The target was S-ribosylhomocysteine lyase from Clostridium perfringens.

Target sequence: MVKVESFELDHTKVKAPYVRKAGIKIGPKGDIVSKFDLRFVQPNKELLSDKGMHTLEHFLAGFMREKLDDVIDISPMGCKTGFYLTSFGDINVKDIIEALEYSLSKVLEQEEIPAANELQCGSAKLHSLELAKSHAKQVLENGISDKFYVE

Starting nanobody (VHH), numbered sequentially along the chain: QLQLQESGPGLVKPSETLSLTCTVSGGSISMRADFWGWIRQPPGKGLEWIGHILTRFSRSYNPSLENRVTISVDTSKNQFSLKLSSVTAADTAVYYCARRDPLKEAVPGYYFDYRGQGTLVTVSS

Backbone model:
Amino acid sequence: MVKVESFELDHTKVKAPYVRKAGIKIGPKGDIVSKFDLRFVQPNKELLSDKGMHTLEHFLAGFMREKLDDVIDISPMGCKTGFYLTSFGDINVKDIIEALEYSLSKVLEQEEIPAANELQCGSAKLHSLELAKSHAKQVLENGISDKFYVE
Amino acid sequence: QLQLQESGPGLVKPSETLSLTCTVSGGSISMRADFWGWIRQPPGKGLEWIGHILTRFSRSYNPSLENRVTISVDTSKNQFSLKLSSVTAADTAVYYCARRDPLKEAVPGYYFDYRGQGTLVTVSS
């Protein structure tokens, strides 16, 4: 059976928000790829709204890349509690946290949603600036930890 | 109940630095992701936004002032401050510290949902 990293995390023992290095892989030609769990809300207790999460994805796509040079992708988790970030290189969790804090603070200052049109987005109507800001504010106020398991 | 109080010298010489402190009581700067900022009103003119911080996360300044402005926070004292360098007579104004909830809709000219009493700073020889 193929081992799935996310199934090895005990979601009942984490305290969101946090950033967790979810894995690292070395490709056949030596490139390092790292993956991070950006957990916004408490698993099994809360969900990000569909519109808020989609709008956050659009903002994070740009703002995270302002601070991190080699991001491959930032995508929402199917369980709607956060995002995965994949990057070239072996990146420190602290650097991911700093980039995420920067990005969420920038979200709070925005008055327009990037690429929220039928040309650039597959679901142009599935957006809410208000809900994206509400999620961003909540995450920043709760604080983003580098310790995903807590006592 | 949240209260904001400005303090600092009421008289500053030209070319020097204007320095003000806002003391916050009845609420915590560090516990909220709110905008904490400064506005001013020159004599006979409207309110002018100077800049704000989002607690420890970010800072934004009025482009016309940004080369001369620094806003900082001291969470241990529950205070934030304004430094405006190289002042001239044009910087004479009533200065207010203020707070805005970023979830509230921004309207032109309105940059706060709560502000202090204001303190007059005069730039003169």

All structures and outcomes described here were computed from models of the binding interface, and none was measured.

The first candidate, Phe35→Tyr/His52→Arg/Phe57→His, lowered predicted affinity relative to the starting design. Binder Tyr35 hydrogen-bonded to the backbone of target Leu108, and Arg52 formed a salt bridge with target Glu109, while binder Ser60 lost its hydrogen bond to that glutamate. His57 lay against target Glu98, Glu101 and Tyr102, whereas the phenylalanine had met Glu101 and Leu140. The cost could not be assigned to any one change, and the starting design remained the incumbent.

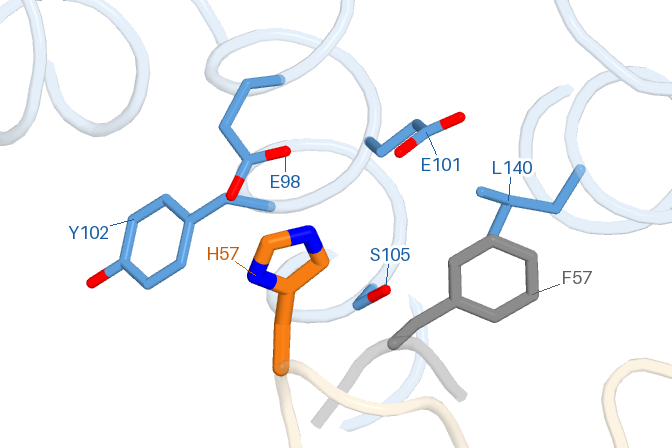
Phe57→His is shown with the old side chain in gray, the new one in orange, and target Glu98, Glu101, Tyr102, Ser105 and Leu140 in blue. Each close-up shows one of several predicted models, with close polar atoms joined by dashes; the text follows the consensus of the predictions, so the two can differ.

With Asp34→Tyr, computed binding went down sharply. This CDR1 aspartate had formed a salt bridge with target Lys137, despite lying near the like charge of target Glu141. The candidate could not be placed reliably on the target, so lost charge pairing and added bulk were only possible explanations.

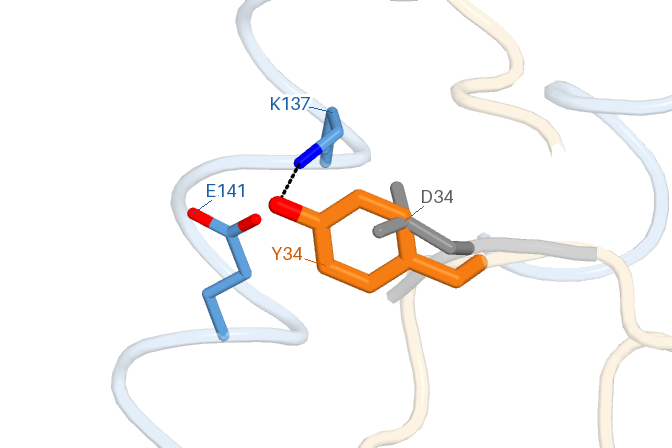
Binder Asp34→Tyr is shown with target Lys137 and Glu141.

Arg32→Glu, also in CDR1, was computed to be unfavorable. The change removed a positive charge from the vicinity of target Lys137, but the glutamate only grazed target Glu141, itself an acid. Elsewhere, binder Arg100 gained a salt bridge with target Glu111 while approaching target Lys133. The charge reversal may therefore have traded one repulsion for others.

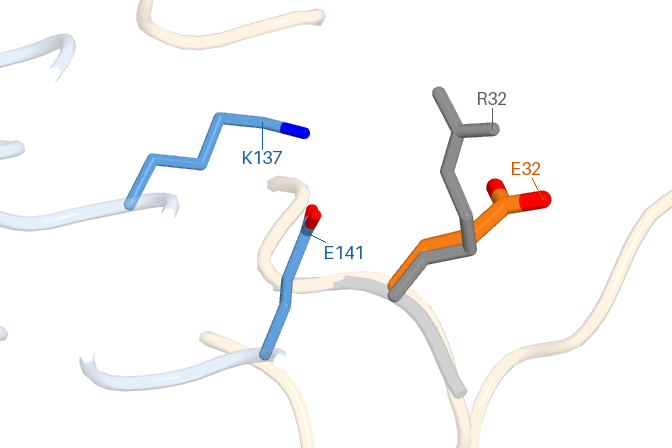
Binder Arg32→Glu appears with target Lys137 and Glu141.

Predicted affinity fell steeply for Phe57→His/Leu103→Tyr/Ala106→Tyr, and no dependable binding mode emerged. In the incumbent, CDR3 Leu103 had rested against target Lys133, Ser134 and Lys137, while Ala106 scarcely reached target Glu111. Two aromatic rings may have crowded this region, although their effect could not be separated from that of replacing Phe57 in CDR2.

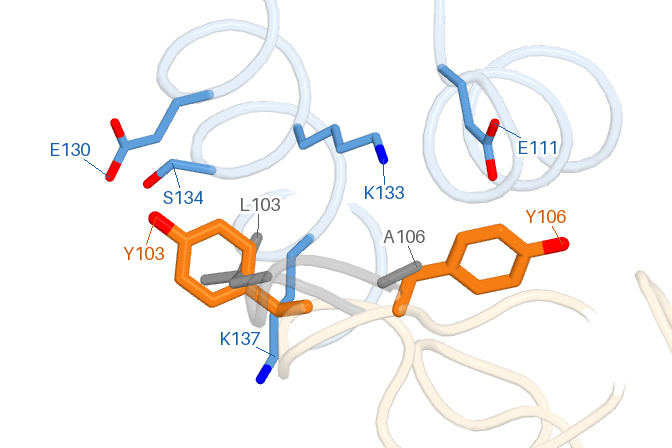
Binder Leu103→Tyr/Ala106→Tyr is drawn with target Glu111, Glu130, Lys133, Ser134 and Lys137.

Met31→Ile/Phe35→Tyr/Ser60→Asn was superior by the score and became the incumbent. The changed residues explained little: Ile31 remained marginal to target Glu141, Asn60 kept the hydrogen bond to target Glu109, and Tyr35 touched target Leu108 and Glu109 more lightly than phenylalanine had. The benefit may have come from a resettling of the loops, since binder Ala33 now met target Leu140, which binder Phe57 had left, and binder Thr55 packed against and hydrogen-bonded to target Ser105. The same gains had appeared in the first candidate, however, so they did not guarantee improvement.

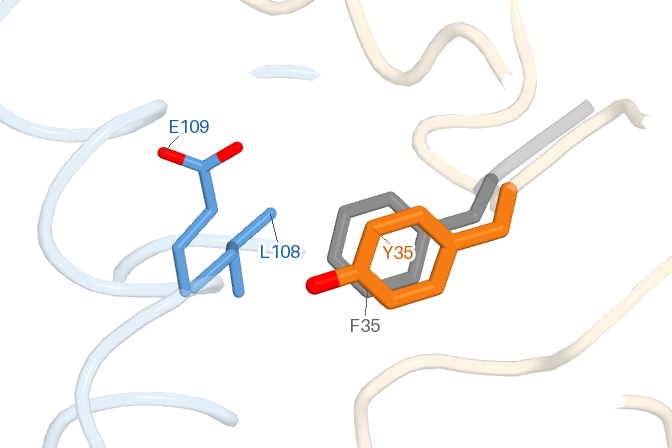
Binder Phe35→Tyr is shown with target Leu108 and Glu109.

Computed binding went up with Arg32→Leu/Asn60→Lys, and both changes were carried forward. Leu32, like the arginine before it, only brushed target Glu141. Lys60 gave up the hydrogen bond to target Glu109 and found no stable partner. The new contacts arose elsewhere, as binder Tyr35 hydrogen-bonded to the backbone of target Leu108 and binder Leu54 settled against Glu109. These may have accounted for the gain, but neither change could be credited alone.

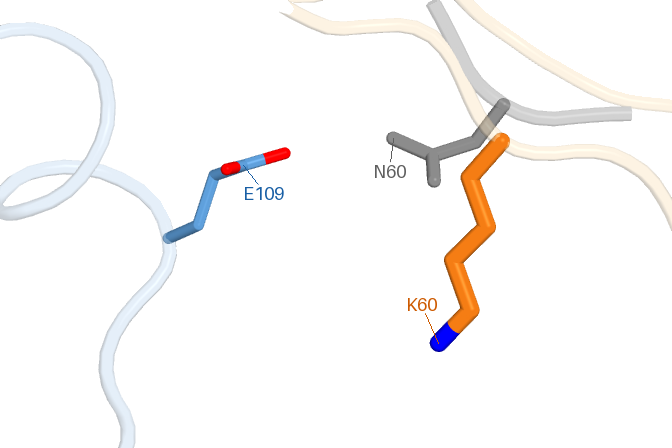
Binder Asn60→Lys appears with target Glu109.

Ala33→Arg was predicted to be very harmful. The alanine had placed its methyl group against target Leu140 while its backbone hydrogen-bonded to target Glu141. Such a close approach probably left little room for arginine, however attractive the nearby acid, and the candidate yielded no trustworthy model of the complex.

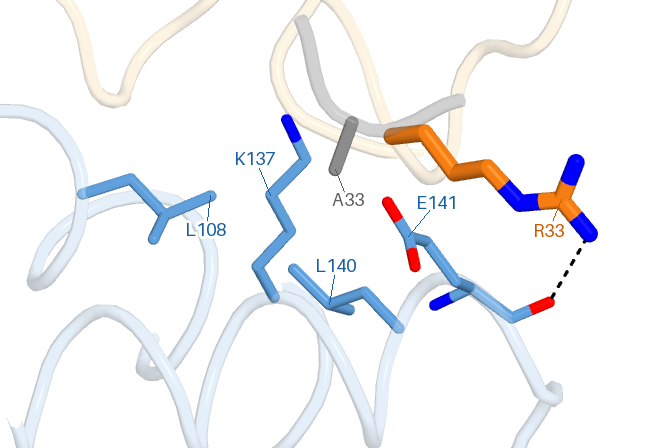
Binder Ala33→Arg is drawn with target Leu108, Lys137, Leu140 and Glu141.

The candidate Ala33→Gly/Asp34→Tyr/Phe57→Tyr scored as inferior to the incumbent. Gly33 retained only glancing contacts, and Tyr34 exchanged the salt bridge with target Lys137 for packing against Lys137 and Glu141 and a hydrogen bond to the latter. Tyr57 kept only target Glu98 of its predecessor's three partners. Binder Ile31 and Leu32 gained packing, but Tyr35 and Leu54 lost their hold on target Leu108, suggesting a shifted interface that surrendered more than it recovered.

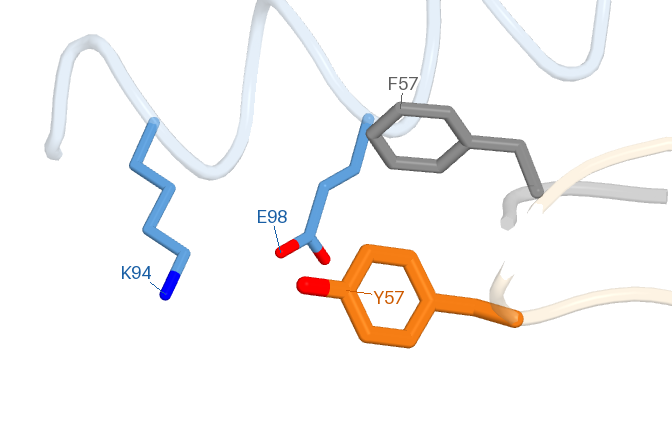
Phe57→Tyr is shown with target Lys94 and Glu98, with the old binder laid onto the new pose.

Thr55→Asp caused a large fall in predicted affinity and left the binder's position uncertain. This CDR2 threonine had both hydrogen-bonded to target Ser105 and packed against it. Aspartate lacks the hydroxyl and methyl groups suited to those roles, and its charge was plausibly unwelcome on a helical face that also carried target Glu101 and Glu109.

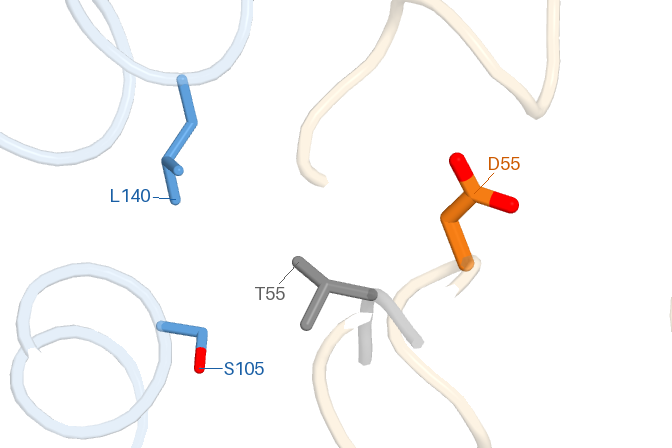
Binder Thr55→Asp appears with target Ser105 and Leu140.

Made alone, Ala33→Gly was computed to be strongly unfavorable. No reliable complex was obtained, in contrast to the earlier candidate that combined this glycine with two tyrosines. Deleting the methyl group presumably removed the packing against target Leu140 and may have loosened the backbone that bonded to target Glu141.

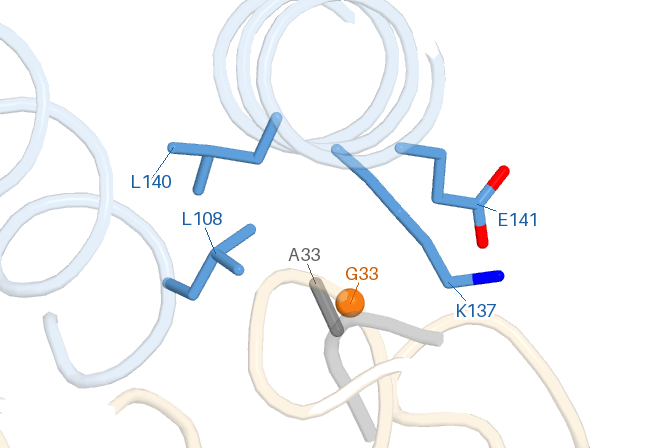
Binder Ala33→Gly is drawn with target Leu108, Lys137, Leu140 and Glu141.

Ala33→Val was predicted to be harmless but offered no clear gain, so the incumbent stood. Valine preserved the contact with target Leu140 and the backbone hydrogen bond to target Glu141, and it added packing against that glutamate. Binder Leu54 meanwhile lost contact with target Glu109. Position 33 thus appeared to accept a compact nonpolar side chain somewhat larger than a methyl group.

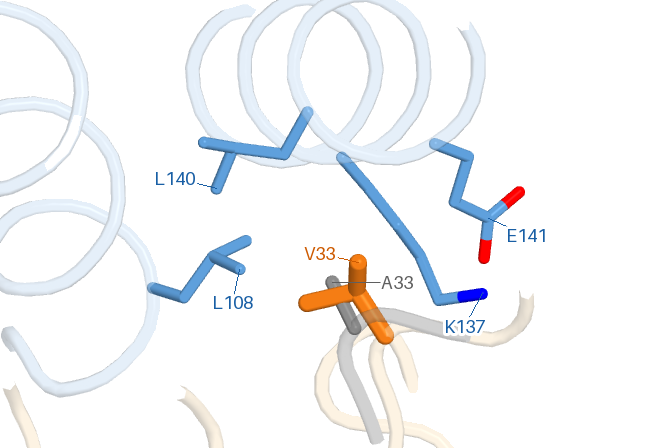
Binder Ala33→Val is shown with target Leu108, Lys137, Leu140 and Glu141.

Predicted affinity rose with Ser58→Ile, which entered the incumbent. The CDR2 serine had hydrogen-bonded to target Glu109, whereas isoleucine lay against target Lys106 and Glu109, probably using the hydrocarbon stems of these charged side chains. Binder Lys60 now formed a salt bridge with Glu109. Together these gains apparently outweighed the loss of the serine's bond, the bond from binder Tyr35 to target Leu108, and the contact of binder Leu54 with Glu109.

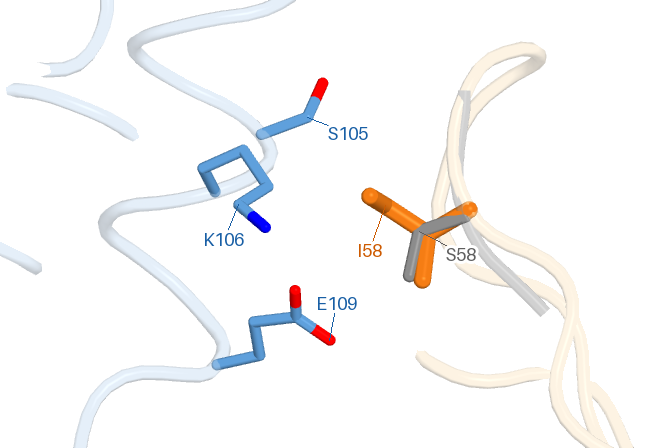
Binder Ser58→Ile appears with target Ser105, Lys106 and Glu109.

For Leu32→Lys/Ala33→Lys/Phe57→Tyr, computed binding dropped far below that of the incumbent, and the modelled placement was too uncertain to interpret. Leu32 had been peripheral, but Ala33 had engaged target Leu140 and Glu141, and Phe57 had covered target Glu98, Glu101 and Tyr102. A long cation at position 33 was a likely contributor, given the result with arginine, although lysine was not tested alone.

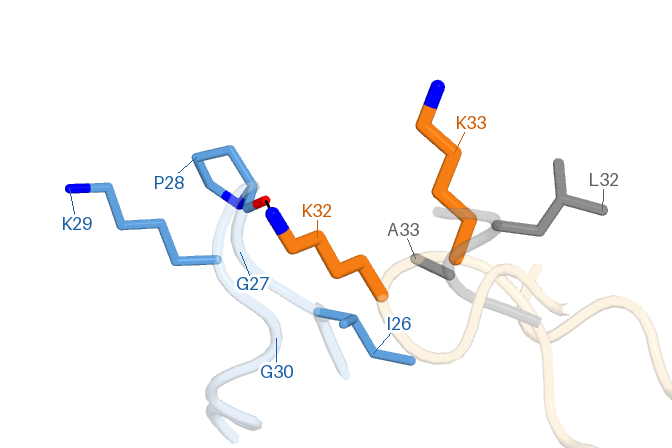
Leu32→Lys/Ala33→Lys is shown with target Ile26, Gly27, Pro28, Lys29 and Gly30, with the old binder laid onto the new pose.

Tyr35→Lys left predicted affinity essentially unchanged and was not retained. Where the tyrosine had skimmed target Leu108 and Glu109, lysine formed a salt bridge with Glu109. Binder His52 and Leu54 also gained contacts with that glutamate, and binder Arg56 paired with target Glu98. The contacts did not explain the lack of benefit, though Glu109 already had a counter-charge in binder Lys60.

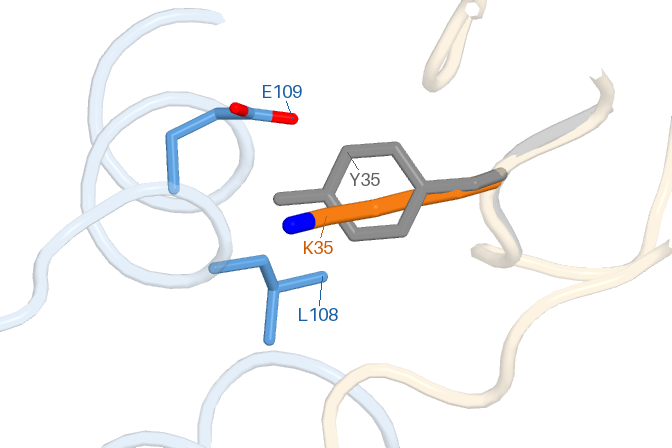
Binder Tyr35→Lys is drawn with target Leu108 and Glu109.

Ala33→Met/Phe57→Asn was markedly inferior by the score and produced no well-defined complex. Methionine, though nonpolar, may have been too long for the space beside target Leu140, and asparagine lacked the broad ring that had rested on target Glu98, Glu101 and Tyr102. Either change, or both, could have been responsible.

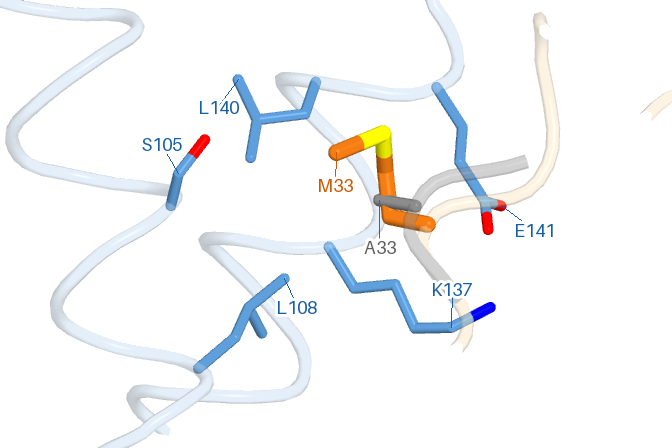
Binder Ala33→Met appears with target Ser105, Leu108, Lys137, Leu140 and Glu141.

When Ala33→Gly was made in the incumbent carrying Ile58, computed binding again went down sharply, and the binder could not be positioned with confidence. The added CDR2 contacts evidently did not compensate for removing the alanine that had sat against target Leu140 and Glu141.

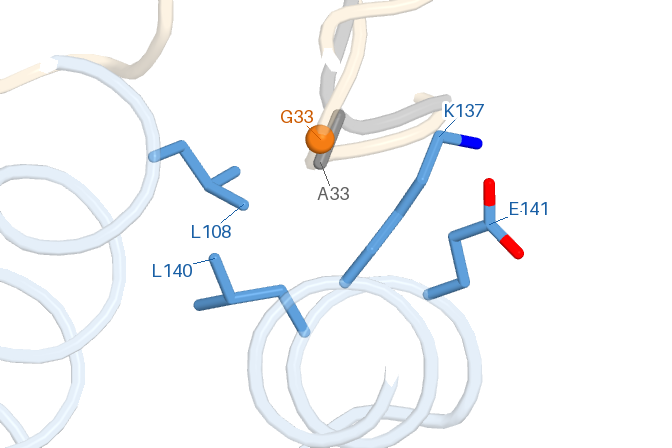
Binder Ala33→Gly is shown with target Leu108, Lys137, Leu140 and Glu141.

Ile31→Asn was predicted to be harmful, and the incumbent was kept. Isoleucine had lightly touched target Leu140 and Glu141, whereas asparagine brushed only Glu141, and binder Tyr35 gained packing against target Glu109. These small differences did not clearly account for the loss, although a nonpolar residue may have better supported the shape of CDR1.

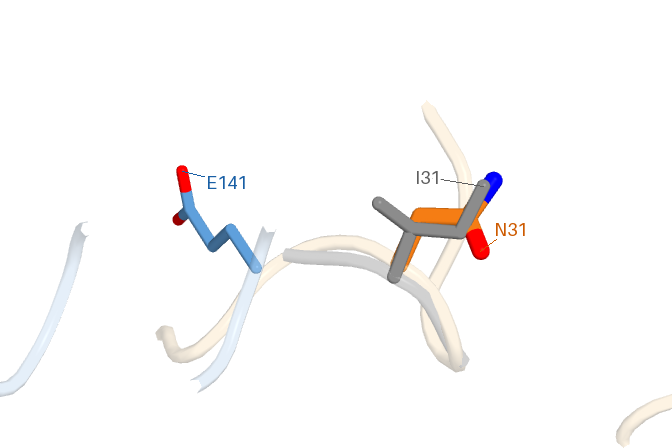
Binder Ile31→Asn is drawn with target Glu141.

The best design overall differed from the start by Met31→Ile/Arg32→Leu/Phe35→Tyr/Ser58→Ile/Ser60→Lys. Its predicted affinity was far higher than that of the starting nanobody, and its interface was modelled with confidence.

Final sequence: QLQLQESGPGLVKPSETLSLTCTVSGGSISILADYWGWIRQPPGKGLEWIGHILTRFIRKYNPSLENRVTISVDTSKNQFSLKLSSVTAADTAVYYCARRDPLKEAVPGYYFDYRGQGTLVTVSS

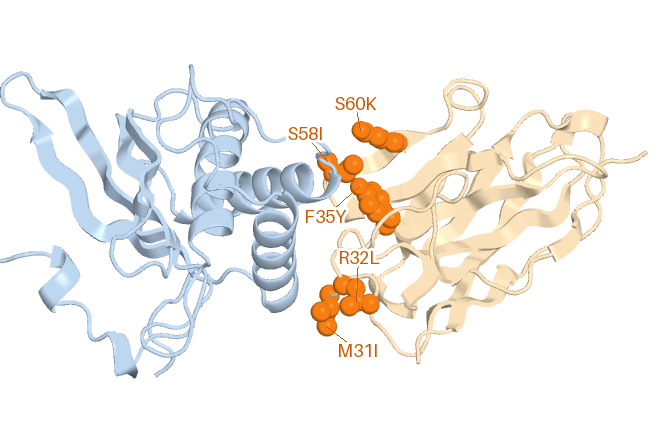
The whole final complex is shown with the target in pale blue, the binder in pale orange, and the side chains that differ from the start as orange spheres.

The predictions favored a binder that laid nonpolar side chains across the target's helical surface, from Glu98 to Glu109 and from Lys133 to Glu141, and paired several of its charges. In CDR1, they called for a compact nonpolar residue at position 33, alanine or valine, against target Leu140, with its backbone bonded to target Glu141. They also favored keeping Asp34 opposite target Lys137, and isoleucine over asparagine at position 31.

In CDR2, the preferred arrangement had neutral Thr55 at target Ser105, hydrophobic Ile58 across target Lys106 and Glu109, and Leu54 on target Leu108. Binder Arg56 and Lys60 supplied counter-charges for target Glu101 and Glu109, respectively. Aromatic Phe57 covered target Glu98, Glu101 and Tyr102, and every candidate that replaced it fared worse, though always with other changes present. In CDR3, Pro102 met target Leu108 and Lys137, and Leu103 met target Lys133, Ser134 and Lys137, but neither was varied alone.

The predictions disfavored glycine or long side chains at binder position 33, tyrosine at 34, and acidic residues at 32 or 55. Extra salt bridges to target Glu109 did not by themselves ensure higher predicted affinity, whereas the one single change that raised it replaced a small polar side chain with a branched hydrophobic one.